# Side-chain changes in a minibinder for an Anaerocolumna NUDIX protein

The target is a NUDIX domain-containing protein from Anaerocolumna.

Target sequence: MYYTAGENASDYIGILDRKNYDKKWDRITRVAIRGIIESDGKIALIHSGKNGEYKFPGGGMEAGESREETLIREVLEETGLMVVPETIKYYGKFKEIKKDNEQCKIFEQLSYYYYCDILPEKGERKLDDYEEEYGYELKWTTLEEAIENNTIINHSEHTPWIFRDTLVMDRLKEQKDMQS

Starting binder: EEEEEDFLFRDSADDDDDEEEIERSRGLLEEVLKEFDDLKKLIDVRNVVAVRRPRRRTRDEDGNTVVFIIYIIIFRNGNILYVADAAEEIDEDE

The predicted pose of the binder on its target:
Amino acid sequence: MYYTAGENASDYIGILDRKNYDKKWDRITRVAIRGIIESDGKIALIHSGKNGEYKFPGGGMEAGESREETLIREVLEETGLMVVPETIKYYGKFKEIKKDNEQCKIFEQLSYYYYCDILPEKGERKLDDYEEEYGYELKWTTLEEAIENNTIINHSEHTPWIFRDTLVMDRLKEQKDMQS
Amino acid sequence: EEEEEDFLFRDSADDDDDEEEIERSRGLLEEVLKEFDDLKKLIDVRNVVAVRRPRRRTRDEDGNTVVFIIYIIIFRNGNILYVADAAEEIDEDE
């Protein structure tokens, strides 16, 4: 008996496996929800004033939240942008696998990316301490500019999302180039 | 000087170019499947039409060059999967 496993890797954008763990270790899974917000040829991204990277707005899903509720909350909190729920459209997911920072466990993060539109009015941002320290600001930029920026700045083990989100930006740009 | 990746999404090519591209992609597919244990469960290799392995150069906090190995797997229906590890390339070894 044989089967075709997964026709096209289903809905994965990518997989980043750090290979720095023991495969026998127990696994912790974290889910994060991230927004792809485009308007007039630009994309809304979070720029870190301290590190200089661009990232997609989003964050961890809280207990009792749906993915859409997480998206709406995180985009509002980080950018002040107010998502139109009826426009939310799934783009794909990205898996990261690495050693957990504090325990001998496999840390797995699944990031789910959604397109969405926004209302013209702005809400109030609510940055946490880390985001305030790193000077998070909403910026409208192009995929090309964000990719170039993230490639030339320094990466650290403390900013692993730079590489992940840059790969997602690469895929978005590649898909747009194919459609032109 | 970084090398620019050669990325191809087309089905029109010379016979010789097609054969070289197919063989290179087949070798890279075998490589990525060996390096990523669970990937065989996620993809049907019969639907893969191309595999590329561009180099992505970044810098760490100390300014040292870090090279990521990235595989770009392209499927018959146009879908694209990125597969990467954080292993630093030990360049200069060939």
């Amino acid at each position: 008996m044989y089967y075709t496993a997964g026709e096209n890797a289903s809905d994965y954008i990518g997989i980043l496996d750090r290979k720095n763990y023991d495969k026998k270790w127990d696994r912790i899974t974290r889910v994060a929800i991230r927004g792809i917000i485009e308007s007039d040829g630009k994309i809304a991204l979070i720029h870190s004033g301290k590190n200089g990277e661009y990232k997609f707005p989003g964050g961890g899903m809280e207990a009792g939240e749906s993915r859409e509720e997480t998206l709406i909350r995180e985009v509002l909190e980080e950018t002040g942008l107010m998502v139109v729920p009826e426009t939310i459209k799934y783009y794909g997911k990205f898996k990261e696998i690495k050693k957990d920072n504090e325990q001998c466990k496999i840390f797995e993060q699944l990031s789910y990316y959604y397109y969405c539109d926004i209302l013209p009015e702005k809400g109030e941002r609510k940055l946490d301490d880390y985001e305030e320290e790193y000077g998070y600001e909403l910026k409208w930029t192009t995929l090309e500019e964000a990719i170039e920026n993230n490639t030339i700045i320094n990466h650290s083990e403390h900013t692993p999302w730079i590489f992940r989100d840059t790969l997602v930006m690469d895929r978005l740009k590649e898909q747009k180039d194919m459609q032109s | 000087e970084e090398e620019e990746e050669d990325f191809l999404f087309r089905d029109s090519a010379d016979d010789d170019d097609d054969e070289e591209e197919i063989e290179r992609s087949r070798g890279l597919l075998e490589e990525v499947l060996k390096e990523f244990d669970d990937l065989k469960k996620l993809i049907d290799v019969r639907n893969v039409v191309a595999v590329r392995r561009p180099r992505r150069r970044t810098r760490d906090e100390d300014g040292n060059t870090v090279v990521f190995i990235i595989y770009i797997i392209i499927f018959r229906n146009g879908n694209i999967l990125y597969v990467a590890d954080a292993a630093e390339e030990i360049d200069e070894d060939e």

All structures and binding outcomes here are computed predictions, not measurements.

## F7K + L42N + D60H

Computed binding holds level with F7K + L42N + D60H, so the starting design remains the reference, the best so far. The binder's L42 contacts target A9 and Y12, whereas N42 lies against target Y3. H60 trades a backbone hydrogen bond with target N154 for packing on neighboring H155 and S156. These exchanges may offset each other.

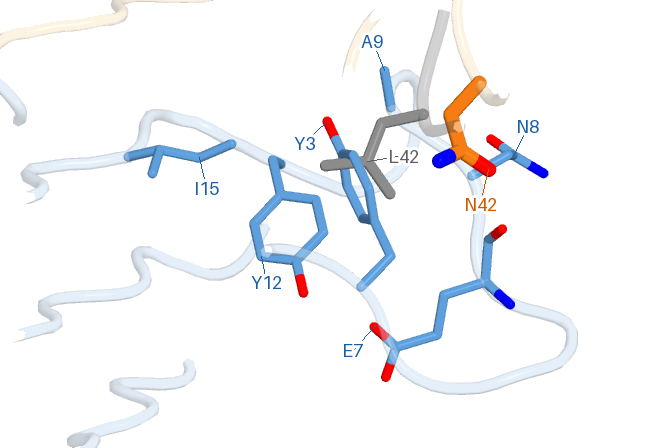
L42N near target Y3, A9 and Y12, with the old side chain gray, the new one orange and target residues blue. The close-ups each come from a single predicted structure, whose polar contacts are dashed; only those that persist from model to model count as bonds in the text.

## N47Y + E61I + F75D

N47Y + E61I + F75D sends computed binding sharply down. In the reference, loop residue E61 meets target H155 and S156, while N47 and F75 only graze target N8. The candidate cannot be placed reliably, so the cause remains open.

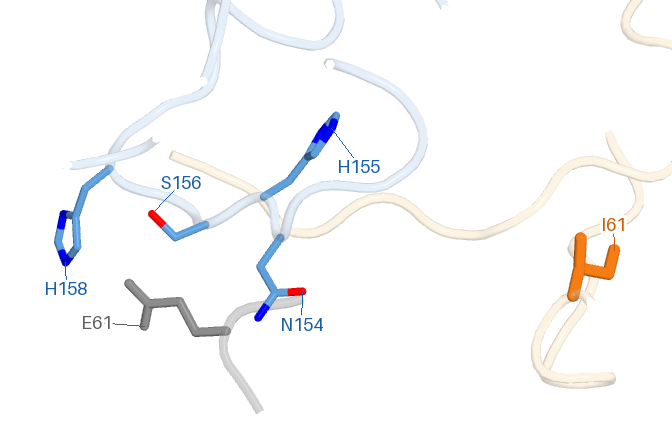
E61I, overlaid on the reference pose, near target N154, H155 and S156.

## E35H + R46V + N77Y

Computed binding falls steeply with E35H + R46V + N77Y. Helix residue E35 loses the negative charge that pairs with target K19, and the other two changes affect loop residues at the interface's edge. Without a dependable pose, contacts cannot explain the fall.

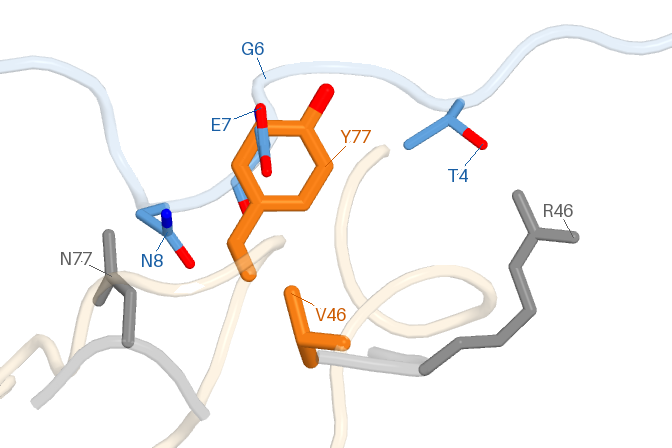
N77Y and R46V, overlaid on the reference pose, near target T4 and N8.

## L42M + F75H + V83L

With L42M + F75H + V83L, computed binding goes down. M42 still packs against target A9 and Y12, and the larger L83 reaches target I15. However, M42 lacks the backbone bond to A9, and the binder's D37 loses its salt bridge to target K23. The added packing may not cover these polar losses.

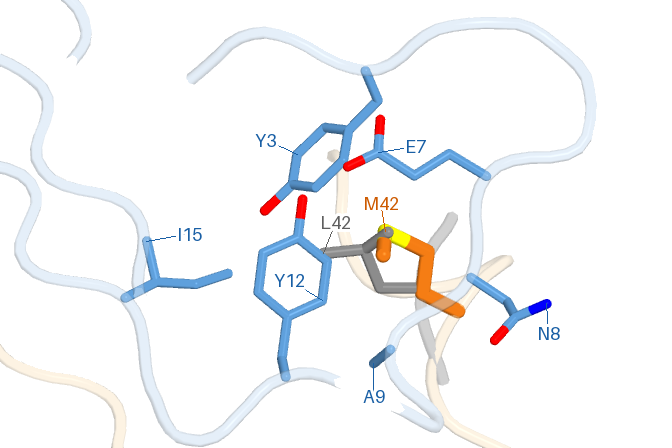
L42M beside target A9 and Y12.

## D37N + N79I + A86V

D37N + N79I + A86V lowers computed binding. Neutral N37 cannot keep the salt bridge to target K23. On the fourth strand, I79 rests against target S10, but its hydrocarbon side chain cannot replace asparagine's hydrogen bond to target R171. Backbone bonds to target N154 and H155 also disappear, so the cost may be spread widely.

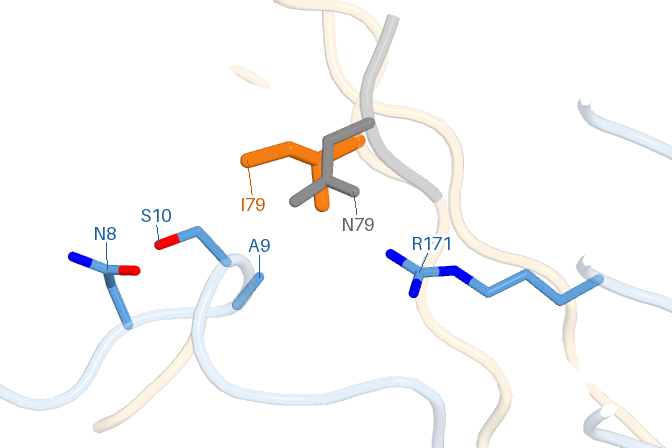
N79I near target S10 and R171.

## L8R + T58V + F68Y

Computed binding goes up with L8R + T58V + F68Y, and this candidate becomes the reference. On the third strand, Y68 keeps phenylalanine's packing against target F163, touches L16 and adds a hydrogen bond to R18. Tyrosine plausibly suits this spot by offering a ring to the nonpolar residues and a hydroxyl to the arginine. V58 meets target H155 as threonine does, and R8 has no lasting contact. No change is tested alone, so the credit is shared.

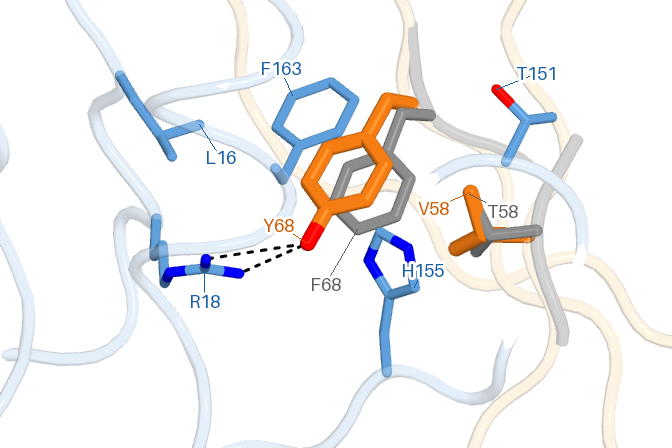
F68Y and T58V near target L16, R18, H155 and F163.

## E35V + F36I + R59H

E35V + F36I + R59H leaves computed binding about where it is. V35 gives up the salt bridge to target K19, and I36 packs on target I15 instead of D17 and K19. Backbone hydrogen bonds survive, from position 35 to target K19 and from 59 to target H155, which may explain the tolerance.

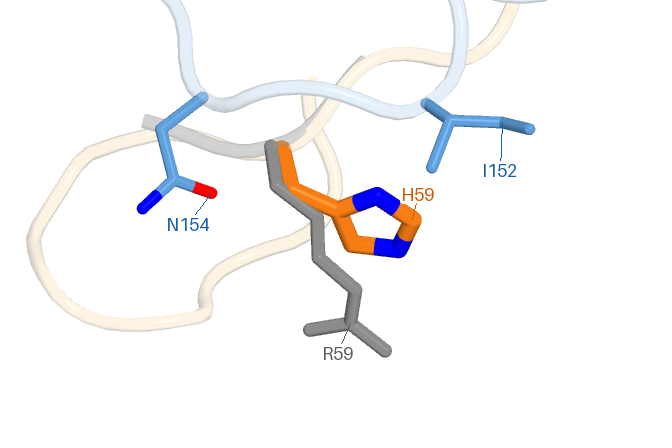
R59H near target I152 and N154.

## K41H + L42W + V58S

A large drop in computed binding follows K41H + L42W + V58S. Bulky W42, in the second helix, spreads over target Y3, Y12 and I15 but loses the backbone bond to A9. S58 still touches target H155. Elsewhere, the binder's Y68 loses its bond to target R18, and R56 leaves target F163. The broader packing may come at the expense of fit.

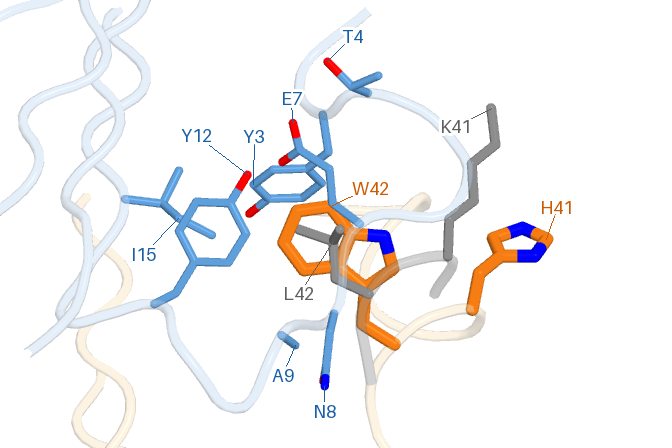
L42W and K41H, with target Y3, Y12 and I15.

## R59L + I70L + A84S

R59L + I70L + A84S takes computed binding far down. L59 and S84 preserve their backbone bonds. On the third strand, I70 touches both F163 and L167 of a target helix, while L70 reaches only L167, and the binder's Y68 again loses target R18. Side-chain shape may matter here even when size is unchanged.

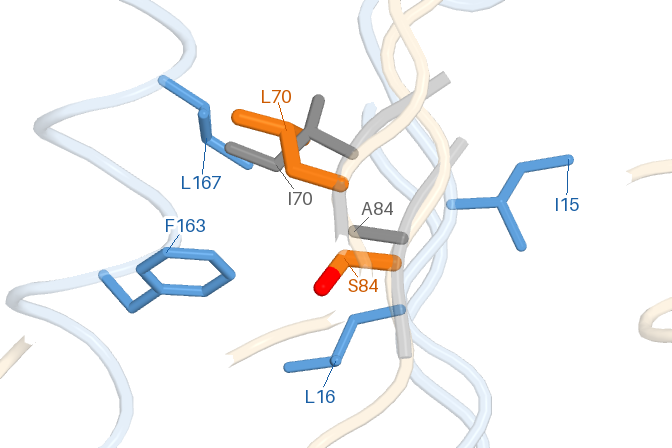
A84S and I70L near target I15, L16, F163 and L167.

## D38E + Y82I + D85G

D38E + Y82I + D85G raises computed binding and gives a new reference. E38, one carbon longer than aspartate, forms a salt bridge with target K95. I82 keeps the backbone pairing with target I13 and I15 and packs on L167 and R171 rather than D170 and R171, a plausible fit for a branched nonpolar residue. The binder's F7 and F9 now lie against target D170 and E174. Together, these gains appear to outweigh the salt bridges lost from positions 85 and 37 to target K19 and K23.

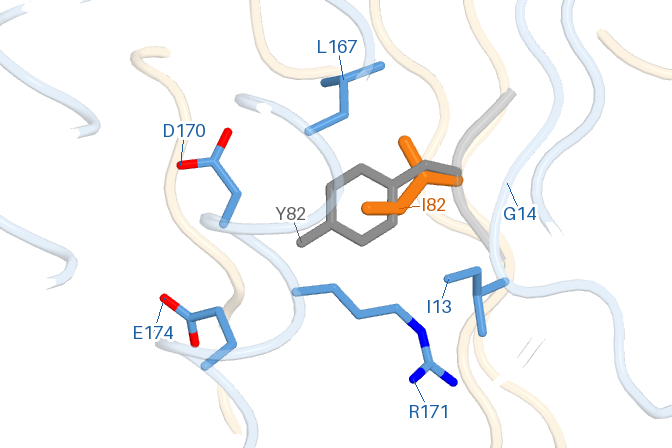
Y82I near target I13, L167, D170 and R171.

## V32D + A50L + I69N

Computed binding declines with V32D + A50L + I69N. None of these positions holds a steady contact with the target before or after, yet the binder's F7 loses target D170 and F9 loses target E174. Replacing two nonpolar residues with polar ones may disturb the binder's own fold, though the contacts cannot establish this.

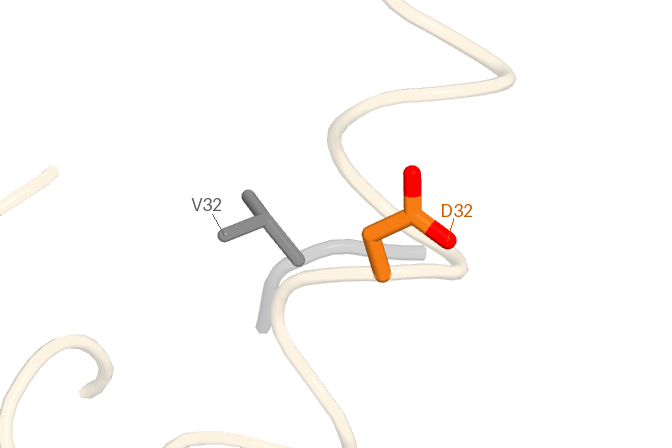
V32D, with no target residue close enough to draw.

## E35D + N79D + E89T

E35D + N79D + E89T makes little difference to computed binding. The shorter D35 keeps the backbone bond to target K19 but not the salt bridge. D79 only brushes target R171, despite their opposite charges, and T89 makes no steady contact. New packing by the binder's I80 on target R171, E174 and M178 may compensate.

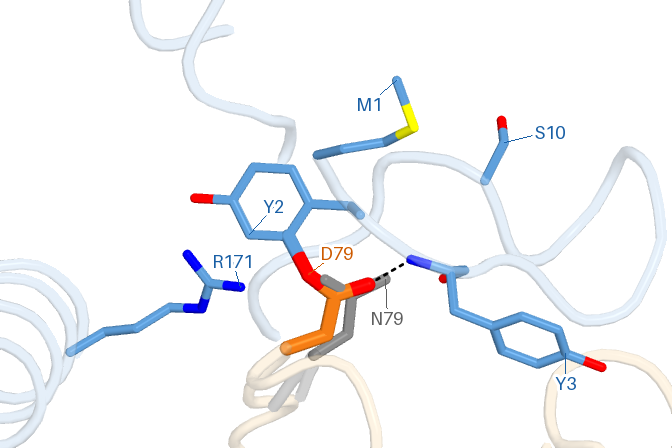
N79D near target S10 and R171.

## S12I + K34E + E35D

Computed binding stays level under S12I + K34E + E35D. Positions 12 and 34 remain out of steady contact, and D35 again holds target K19 only through a backbone bond. The salt bridge at this first-helix position therefore seems dispensable.

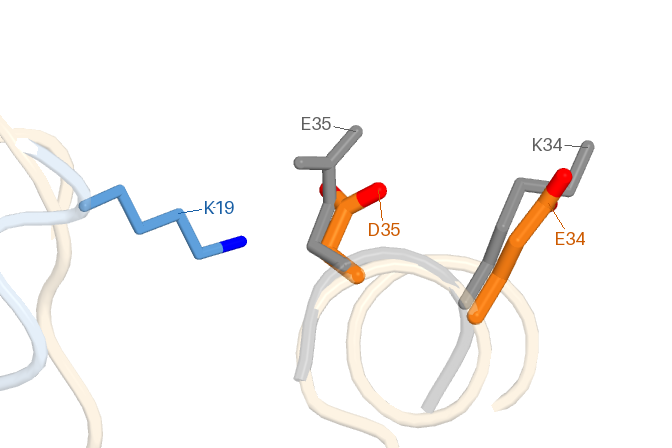
E35D and K34E near target K19.

## L42Y + R56N + Y68V

With L42Y + R56N + Y68V, computed binding goes down markedly. On the second strand, R56 lays its long chain against target F163 and pairs its charge with D170; short, neutral N56 does neither. V68 keeps target F163 but cannot bond to R18, and Y42 touches target A9 instead of Y12. The binder shifts, perhaps because several anchors go at once.

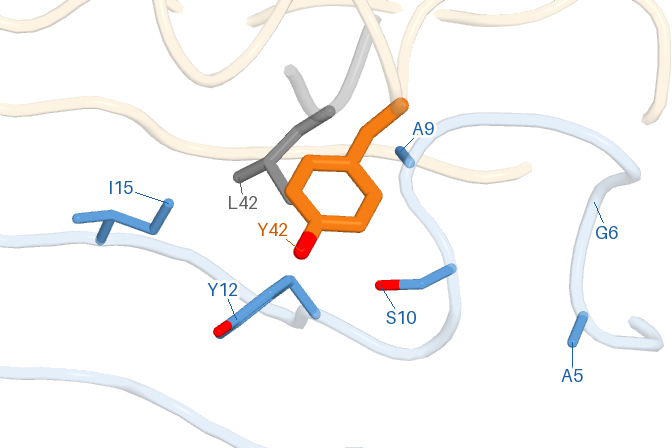
L42Y near target A9 and Y12.

## R56E + D60L + Y68L

R56E + D60L + Y68L pulls computed binding far down. E56 loses both of arginine's contacts, and its charge could repel target D170. L68 retains target F163 but has no hydroxyl for R18, while position 60 stays marginal. The pose moves again, and the binder's R59 loses its backbone bond to target H155.

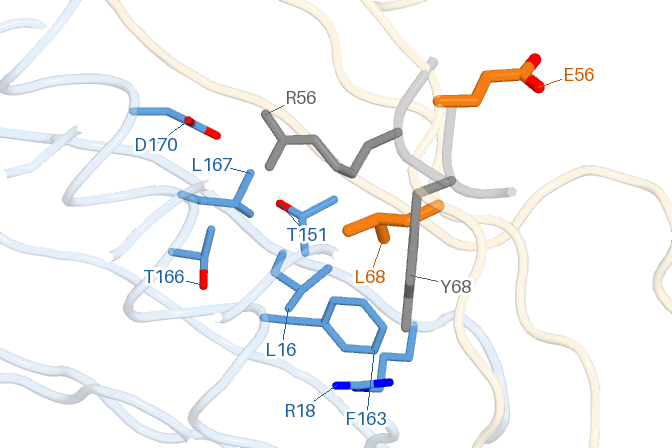
Y68L and R56E near target R18, F163 and D170.

## F9V + R56L + V58L

Computed binding goes down with F9V + R56L + V58L. L56 keeps the packing on target F163 without the salt bridge to D170. Small V9 largely gives up phenylalanine's coverage of target D170, R171 and E174. L58 adds target T151 and F163, apparently too little to compensate.

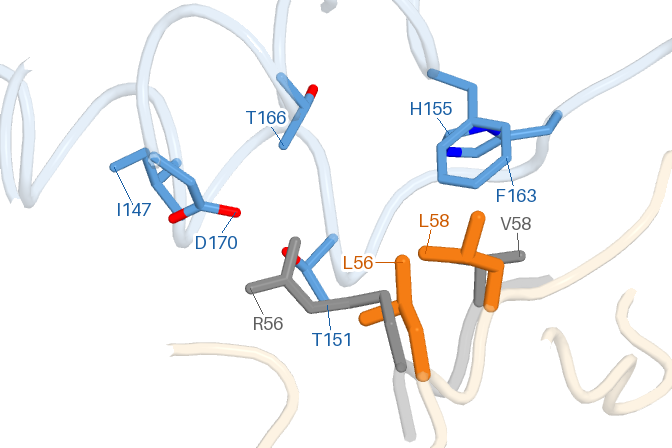
R56L and V58L near target T151, H155, F163 and D170.

## What the target asks of a binder

The best design carries L8R + T58V + F68Y and D38E + Y82I + D85G, and its computed binding is far above that of the start.

Final binder: EEEEEDFRFRDSADDDDDEEEIERSRGLLEEVLKEFDELKKLIDVRNVVAVRRPRRRVRDEDGNTVVYIIYIIIFRNGNILIVAGAAEEIDEDE

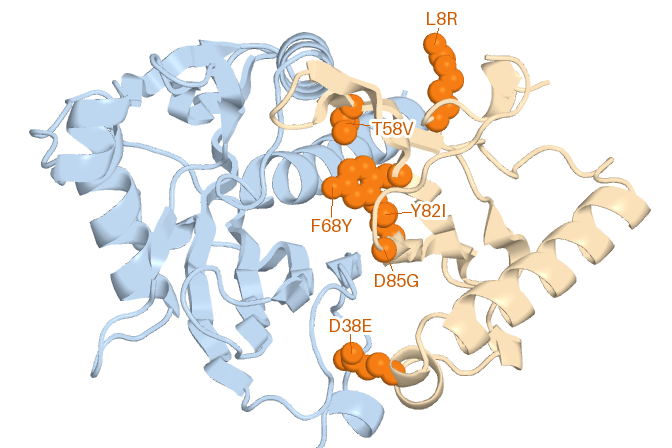
The final complex, with the target pale blue, the binder pale orange and side chains that differ from the start as orange spheres.

The predictions favor a binder that pairs its backbone with the target's: positions 82 and 84 with target I13, I15 and D17, and positions 59 and 61 with target H155. Around target F163 and L167, they favor branched nonpolar side chains at 70 and 82, and residues that combine packing with a polar tip, namely R56 toward target D170 and Y68 toward target R18. Aromatic F7 and F9 cover the target helix near D170 and E174, E38 reaches target K95, and V58 and L42 supply compact packing on target H155 and Y12.

The salt bridges to target K19 appear optional. Changes to avoid are replacing R56, removing the hydrogen bond from Y68, putting a large ring at 42, and making nonpolar positions such as 32 and 69 polar. Each accompanies lower computed binding, though always alongside other changes, so these preferences remain inferences.